Scientist: The target is a DUF3347 domain-containing protein from Sphingobacterium.

Its sequence is: MKSRFKKMYVACVIGFMLVSCQLSQGQDNAQAQRDRLFKAYMEVKKDITDENFAGAKENVVQLEKEVQNFRLKGLQLDDMMRLKKVSQTMKADAAGLKSAQDMKAMKVSFSAITQSLFTIMETMKCTDEAVYLQYCPMEKAYWLSYDKEIENPYAASMRNCGQLVKGMATEDYPEPVACH

The starting minibinder is: ASPEERRRQRALKRRLRKVKRGLRAMARAGEPVARDIELAEFLYAMANSPSDYLDDLEGHARTLEQIV

A model of the two together, with the target as the first chain:
């Protein structure tokens, strides 16, 4: 009944409306969610680095809460649909982190959640400061750092073991990106 | 969920049911809207979201309505 020619005309009008919608208030909410999630993540990373399983078990409660409450706001529809599976994986990994029975299991789940977290935050382009994805081939495990210098959280005997994989808002990618 | 939030969710579902019907009719007429149908189905599955998320979903629904 409706033709594609009518939709082509109306599609031009939608382009202006979509730009207006993207200027909405959602920007501050995405930054707050990101900041809480990174903070909770880094507290667990510190406990893992210190081999403090009891502290890690306490701090993973907040990390799992922030992961469960995280919303994919300010994304184009295609990105939202694509990241839904990554978000579901991150939620499952956070539950696994919370249920970990020893530090070995916790390190596995922490590495898995690291990868999902970086993918989501890189796609959202939502950071004011450099974040580095780092990897140790011997541990086969990933972590995030605010510092380019390698400090491996998984093996106290190998703190220098690792390599830079990628970055967000780094010297190599200096352009600030708006949080949606 | 607040009564207002539930009203927005129900209204969004009604909008998306109309969009899906329109897109399916366009597909039967040979128009290349398979991806748009997939996106409308995704939005419909998300329609029970909290109110602060609903702003994004309502905007995307408006975009799909213009295709139909």
């Amino acid at each position: 009944m409706k033709s594609r020619f009518k939709k082509m005309y109306v599609a031009c009008v939608i382009g202006f409306m979509l730009v207006s919608c993207q200027l909405s208030q959602g920007q501050d909410n995405a930054q707050a969610q990101r900041d809480r999630l990174f903070k909770a993540y880094m507290e667990v990373k510190k406990d893992i680095t210190d081999e403090n399983f009891a502290g890690a078990k306490e701090n993973v409660v907040q990390l799992e809460k922030e992961v469960q409450n995280f919303r994919l706001k300010g994304l184009q529809l295609d990105d939202m649909m694509r990241l839904k599976k990554v978000s579901q994986t991150m939620k499952a990994d956070a539950a696994g982190l919370k249920s970990a029975q020893d530090m070995k299991a916790m390190k596995v789940s922490f590495s898995a959640i690291t990868q999902s977290l970086f993918t989501i935050m890189e796609t959202m382009k939502c950071t004011d400061e450099a974040v580095y994805l780092q990897y140790c081939p011997m541990e086969k495990a990933y972590w995030l750092s605010y510092d380019k210098e390698i400090e491996n959280p998984y093996a106290a005997s190998m703190r220098n073991c690792g390599q830079l994989v990628k970055g967000m808002a780094t010297e190599d990618y200096p352009e600030p990106v708006a949080c949606h | 969920a607040s009564p207002e939030e539930r009203r927005r969710q129900r209204a969004l579902k009604r909008r998306l049911r109309k969009v899906k019907r329109g897109l399916r009719a366009m597909a039967r007429a040979g128009e290349p809207v398979a991806r748009d149908i997939e996106l409308a189905e995704f939005l419909y599955a998300m329609a029970n979201s909290p109110s602060d998320y609903l702003d994004d979903l309502e905007g995307h629904a408006r975009t799909l309505e213009q295709i139909v």

All structures and binding effects here are computed predictions, not measurements.

What does F42->D do in the binder's second helix?

Colleague: It is predicted to be very harmful. The phenylalanine ring rests against the target's L77, M80, M81 and K84, a largely nonpolar patch. Aspartate is short and charged, so it probably cannot cover that surface, and the variant has no reliable modelled placement on the target. The starting sequence remains the working design.

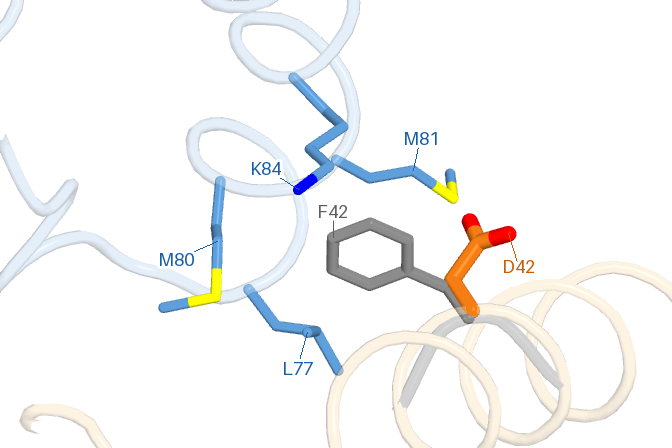
F42->D is laid onto the earlier design's pose, with the old side chain gray, the new one orange and target L77, M80, M81 and K84 blue. The close-ups each come from a single predicted structure, whose polar contacts are dashed; only those that persist from model to model count as bonds in the text.

Scientist: What about E38->G, one turn earlier in that helix?

Colleague: That swap is predicted to be harmful, so E38 stays. The glutamate lies against target M81, and with glycine the binding arrangement becomes uncertain. Losing the side chain could matter, as could glycine's tendency to loosen a helix.

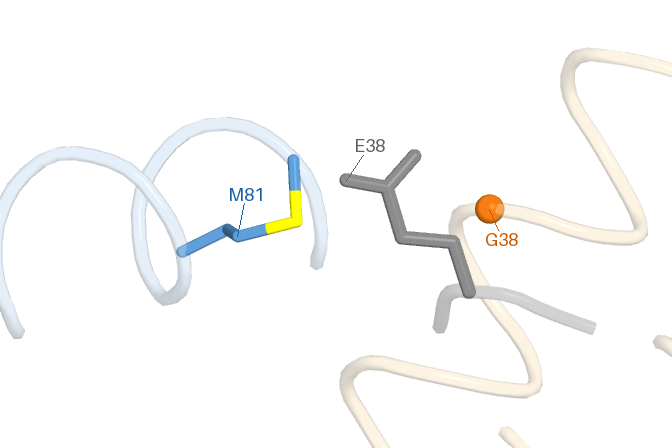
E38->G is shown beside target M81.

Scientist: And Y53->D, in the loop between the binder's second and third helices?

Colleague: The prediction is that it is severely harmful, and the tyrosine is kept. Y53 nestles against target R71, L72, K73 and M80 and hydrogen-bonds to the backbone of L72. Aspartate yields no dependable complex, which suggests that a negative charge near those basic residues cannot replace the ring's broad surface and reach.

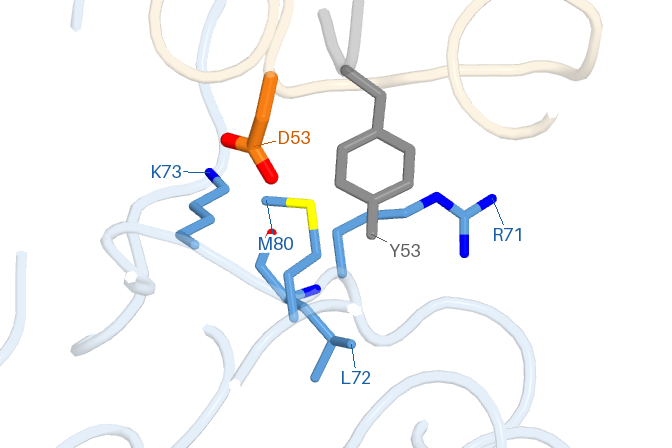
Y53->D appears with target R71, L72, K73 and M80.

Scientist: How does L39->R fare in the second helix?

Colleague: It is predicted to be helpful, and this variant becomes the working design. Leucine touches target L77 and M81. Arginine keeps both contacts and adds a salt bridge to target D78, so it appears to suit a spot where nonpolar surface borders an acidic residue. The gain comes even though binder E38 loses contact with target M81, and binder L57 with target M80.

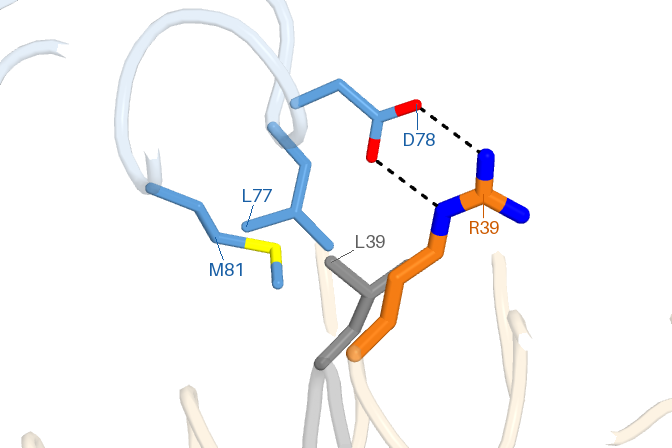
L39->R is shown with target L77, D78 and M81.

Scientist: What happens with T63->V in the third helix?

Colleague: This one is predicted to be harmless, with no real gain. Neither threonine nor valine makes lasting contact with the target, which probably explains the indifference. The working design keeps T63.

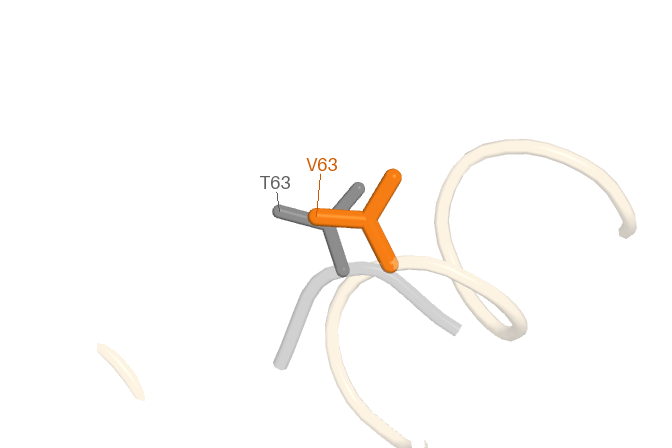
T63->V is shown with no target residue near enough to draw.

Scientist: Back in the second helix, what about F42->M?

Colleague: Methionine is predicted to be very harmful, so it is not adopted. The ring's fit against target L77, M80, M81 and K84 gives way to an uncertain placement. Being nonpolar is apparently not enough, perhaps because a thin, flexible chain covers the patch less well than a flat, rigid ring.

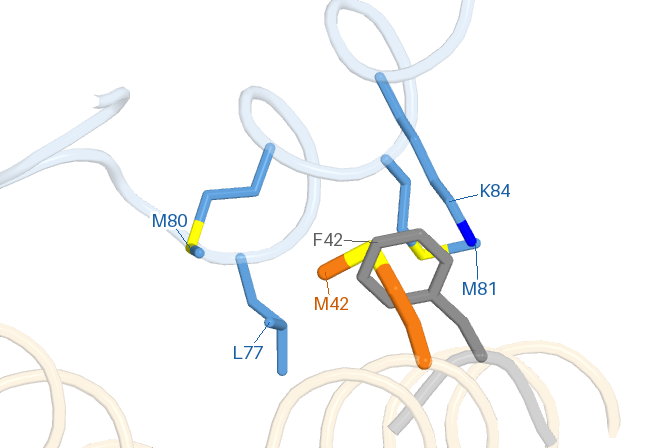
F42->M appears among target L77, M80, M81 and K84.

Scientist: And F42->T?

Colleague: That is also predicted to be strongly harmful, and F42 stays. There is no trustworthy complex to inspect, but threonine is probably too small to span the target surface from L77 to K84. It also branches close to the backbone, which helices tend to disfavor.

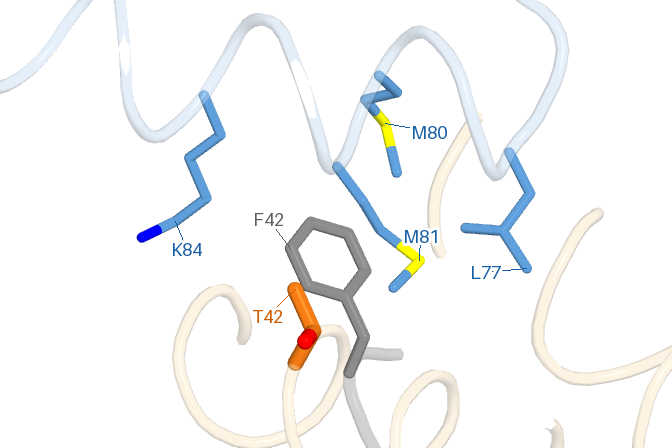
F42->T is drawn with target L77, M80, M81 and K84.

Scientist: What does R39->I do to the working design?

Colleague: It is predicted to be very harmful, so arginine remains. R39 leans on target L77 and M81 while pairing with D78, whereas the isoleucine variant cannot be placed with confidence. Isoleucine cannot form that salt bridge. The starting leucine lacks it too and still has a defined fit, so isoleucine's branched shape may add to the cost.

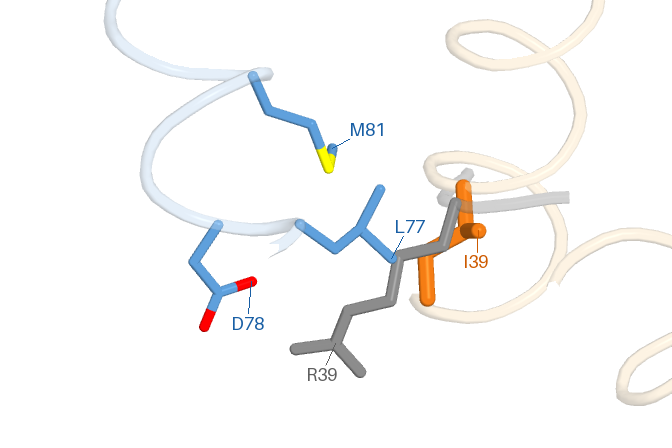
R39->I is shown near target L77, D78 and M81.

Scientist: How about H60->R in the third helix?

Colleague: The swap is predicted to be harmful and is set aside. Histidine hydrogen-bonds to the backbone of target L75 and sits against Q76 and L77. Arginine preserves the hydrogen bond but loses the packing, and binder D56 loses its hydrogen bond to the backbone of target G74. The compact ring seems to fit this stretch better.

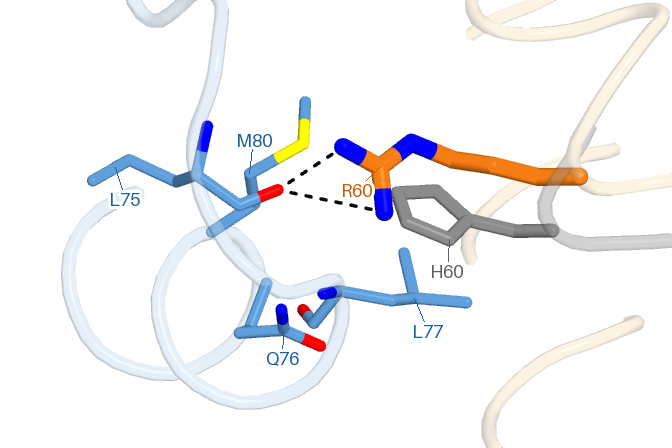
H60->R appears with target L75, Q76, L77 and M80.

Scientist: What is the effect of L43->F in the second helix?

Colleague: Phenylalanine here is predicted to be highly harmful, so L43 is retained. Leucine meets target L77, while the variant has no convincing bound arrangement. Both side chains are nonpolar, so a plausible cause is that the larger ring crowds the space.

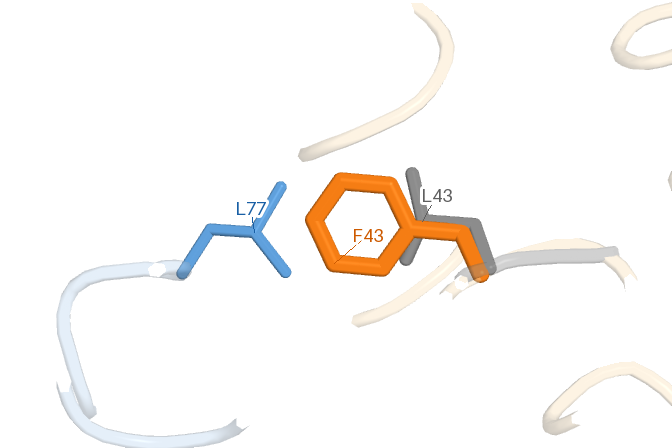
L43->F is laid onto the earlier design's pose beside target L77.

Scientist: And S49->D, in the binder's loop?

Colleague: That is predicted to be helpful, and D49 joins R39 in the working design. Neither serine nor aspartate touches the target consistently, so direct contacts do not explain the gain. Elsewhere, binder Y53 and L57 pick up contacts with target M80, and binder D56 forms a salt bridge with target K73. Aspartate may act indirectly, by changing how the loop sits.

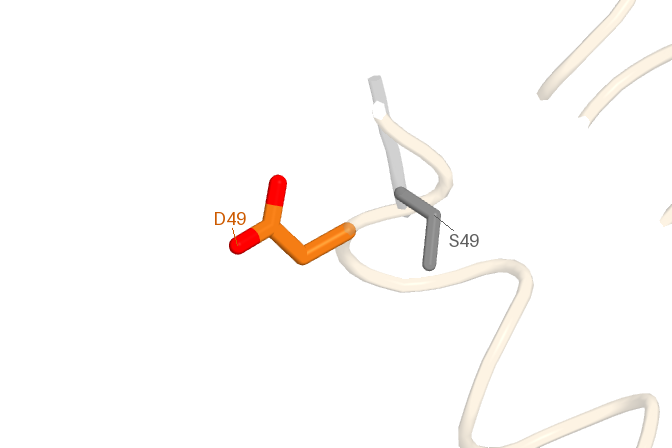
S49->D is shown without target residues, as none is close enough to draw.

Scientist: With that in place, what about R39->T?

Colleague: It is predicted to be very harmful, and R39 stays. Arginine's contacts with target L77, D78 and M81 give way to a poorly defined complex. Like isoleucine, threonine is shorter, uncharged and branched near the backbone, so the two may fall short for similar reasons.

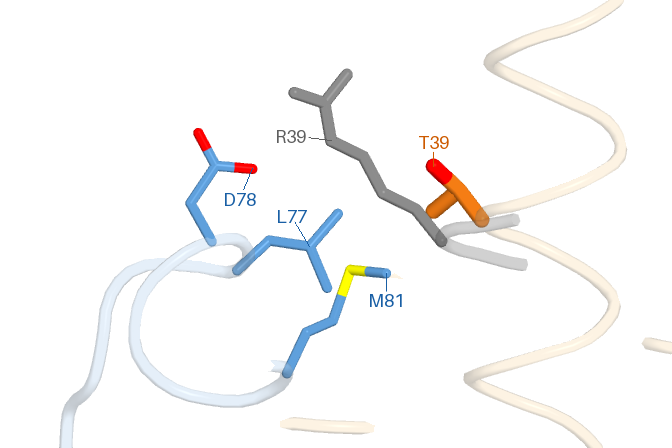
R39->T is drawn beside target L77, D78 and M81.

Scientist: How does F42->W compare?

Colleague: Tryptophan is predicted to be harmless. It covers the same target residues as phenylalanine: L77, M80, M81 and K84. Set beside aspartate, methionine and threonine, this suggests that the position needs a broad aromatic face. The extra size brings no clear advantage, so the working design keeps F42.

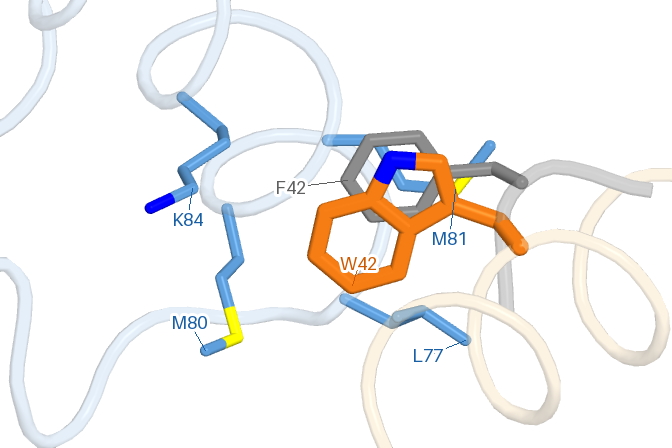
F42->W is shown against target L77, M80, M81 and K84.

Scientist: What happens with D52->V in the binder's loop?

Colleague: This swap is predicted to be helpful and is carried forward. Aspartate forms a salt bridge with target R71, and its backbone hydrogen-bonds to target K73. Valine instead rests on target M80, with its backbone bonding to R71.

Its neighbors change partners too. Binder D49 gains a salt bridge to target K84, the backbone of binder P50 hydrogen-bonds to target R71, and binder S51 pairs backbone to backbone with target L72. In exchange, binder R39 leaves target M81, and binder Y53 loses both its hydrogen bond to target L72 and its contact with M80. The loop seems to settle into an arrangement that outweighs these losses.

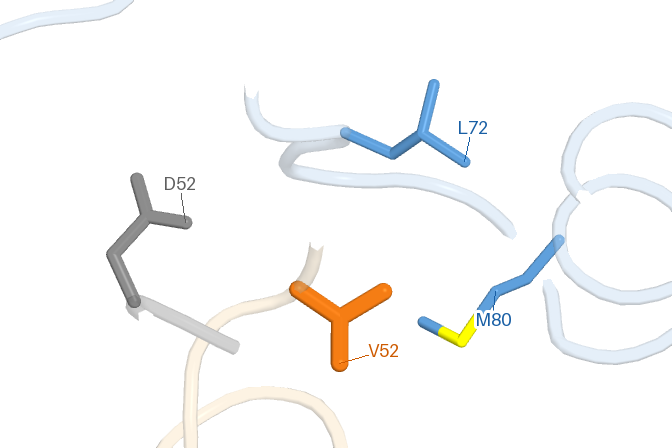
D52->V is shown with the old binder laid onto the new pose, beside target L72 and M80.

Scientist: And L43->I in the second helix?

Colleague: It is predicted to be harmless but no better, so leucine stays. Either side chain reaches target L77. Given the cost of phenylalanine, this position appears to tolerate a change in branching more readily than added bulk.

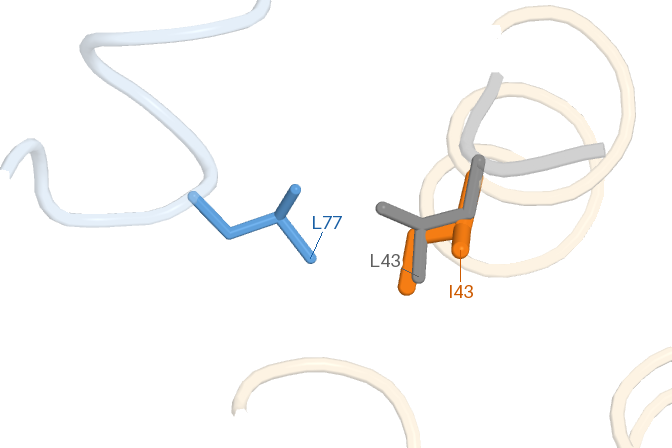
L43->I appears next to target L77.

Scientist: What does F42->E do?

Colleague: Glutamate is predicted to be very harmful, leaving the working design unchanged. It keeps contact with target M81 but loses L77, M80 and K84. Binder M46 and H60 now touch target M80, without making up the difference. As with aspartate, a charged side chain is probably a poor substitute for a ring on this greasy patch.

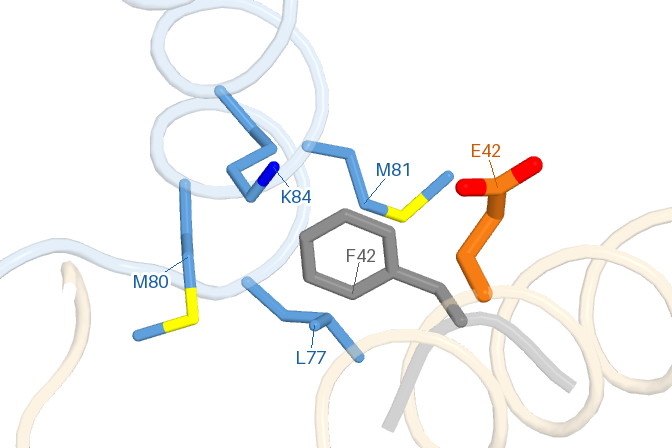
F42->E is drawn with target L77, M80, M81 and K84.

Scientist: Which design is best overall?

Colleague: The variant with L39->R + S49->D + D52->V, which is predicted to bind far better than the start and has a confidently modelled interface.

Its sequence is: ASPEERRRQRALKRRLRKVKRGLRAMARAGEPVARDIERAEFLYAMANDPSVYLDDLEGHARTLEQIV

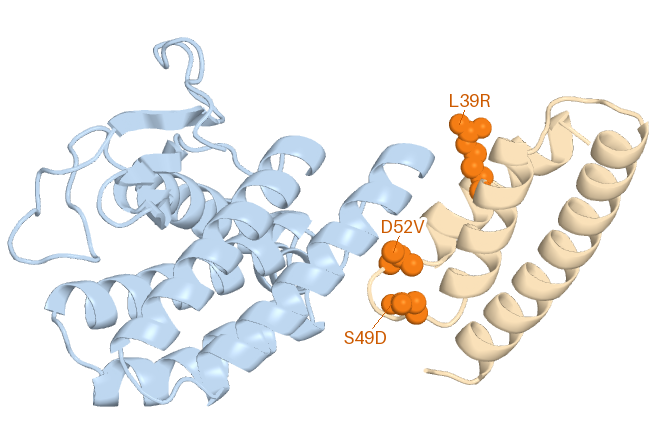
The whole final complex shows the target in pale blue and the binder in pale orange, with side chains that differ from the start as orange spheres.

Scientist: So what does this target want from a binder?

Colleague: The predictions favor nonpolar cover over target L77, M80 and M81, with charged partners at the edges. On the binder's second helix, that means an aromatic ring at 42, either phenylalanine or tryptophan, and leucine or isoleucine at 43. Arginine is favored at 39, where it touches target L77 and joins binder R35 in pairing with target D78.

Along the target's loop from R71 to Q76, they favor binder Y53 and H60, supported by hydrogen bonds involving the backbone. In the binder's own loop, they favor valine at 52 against target M80, and aspartate at 49, which pairs with target K84 once V52 is present.

They argue against giving the binder small, charged or flexible replacements for the ring at 42, phenylalanine at 43, or short branched residues at 39. Glycine at 38, aspartate at 53 and arginine at 60 are also expected to weaken binding.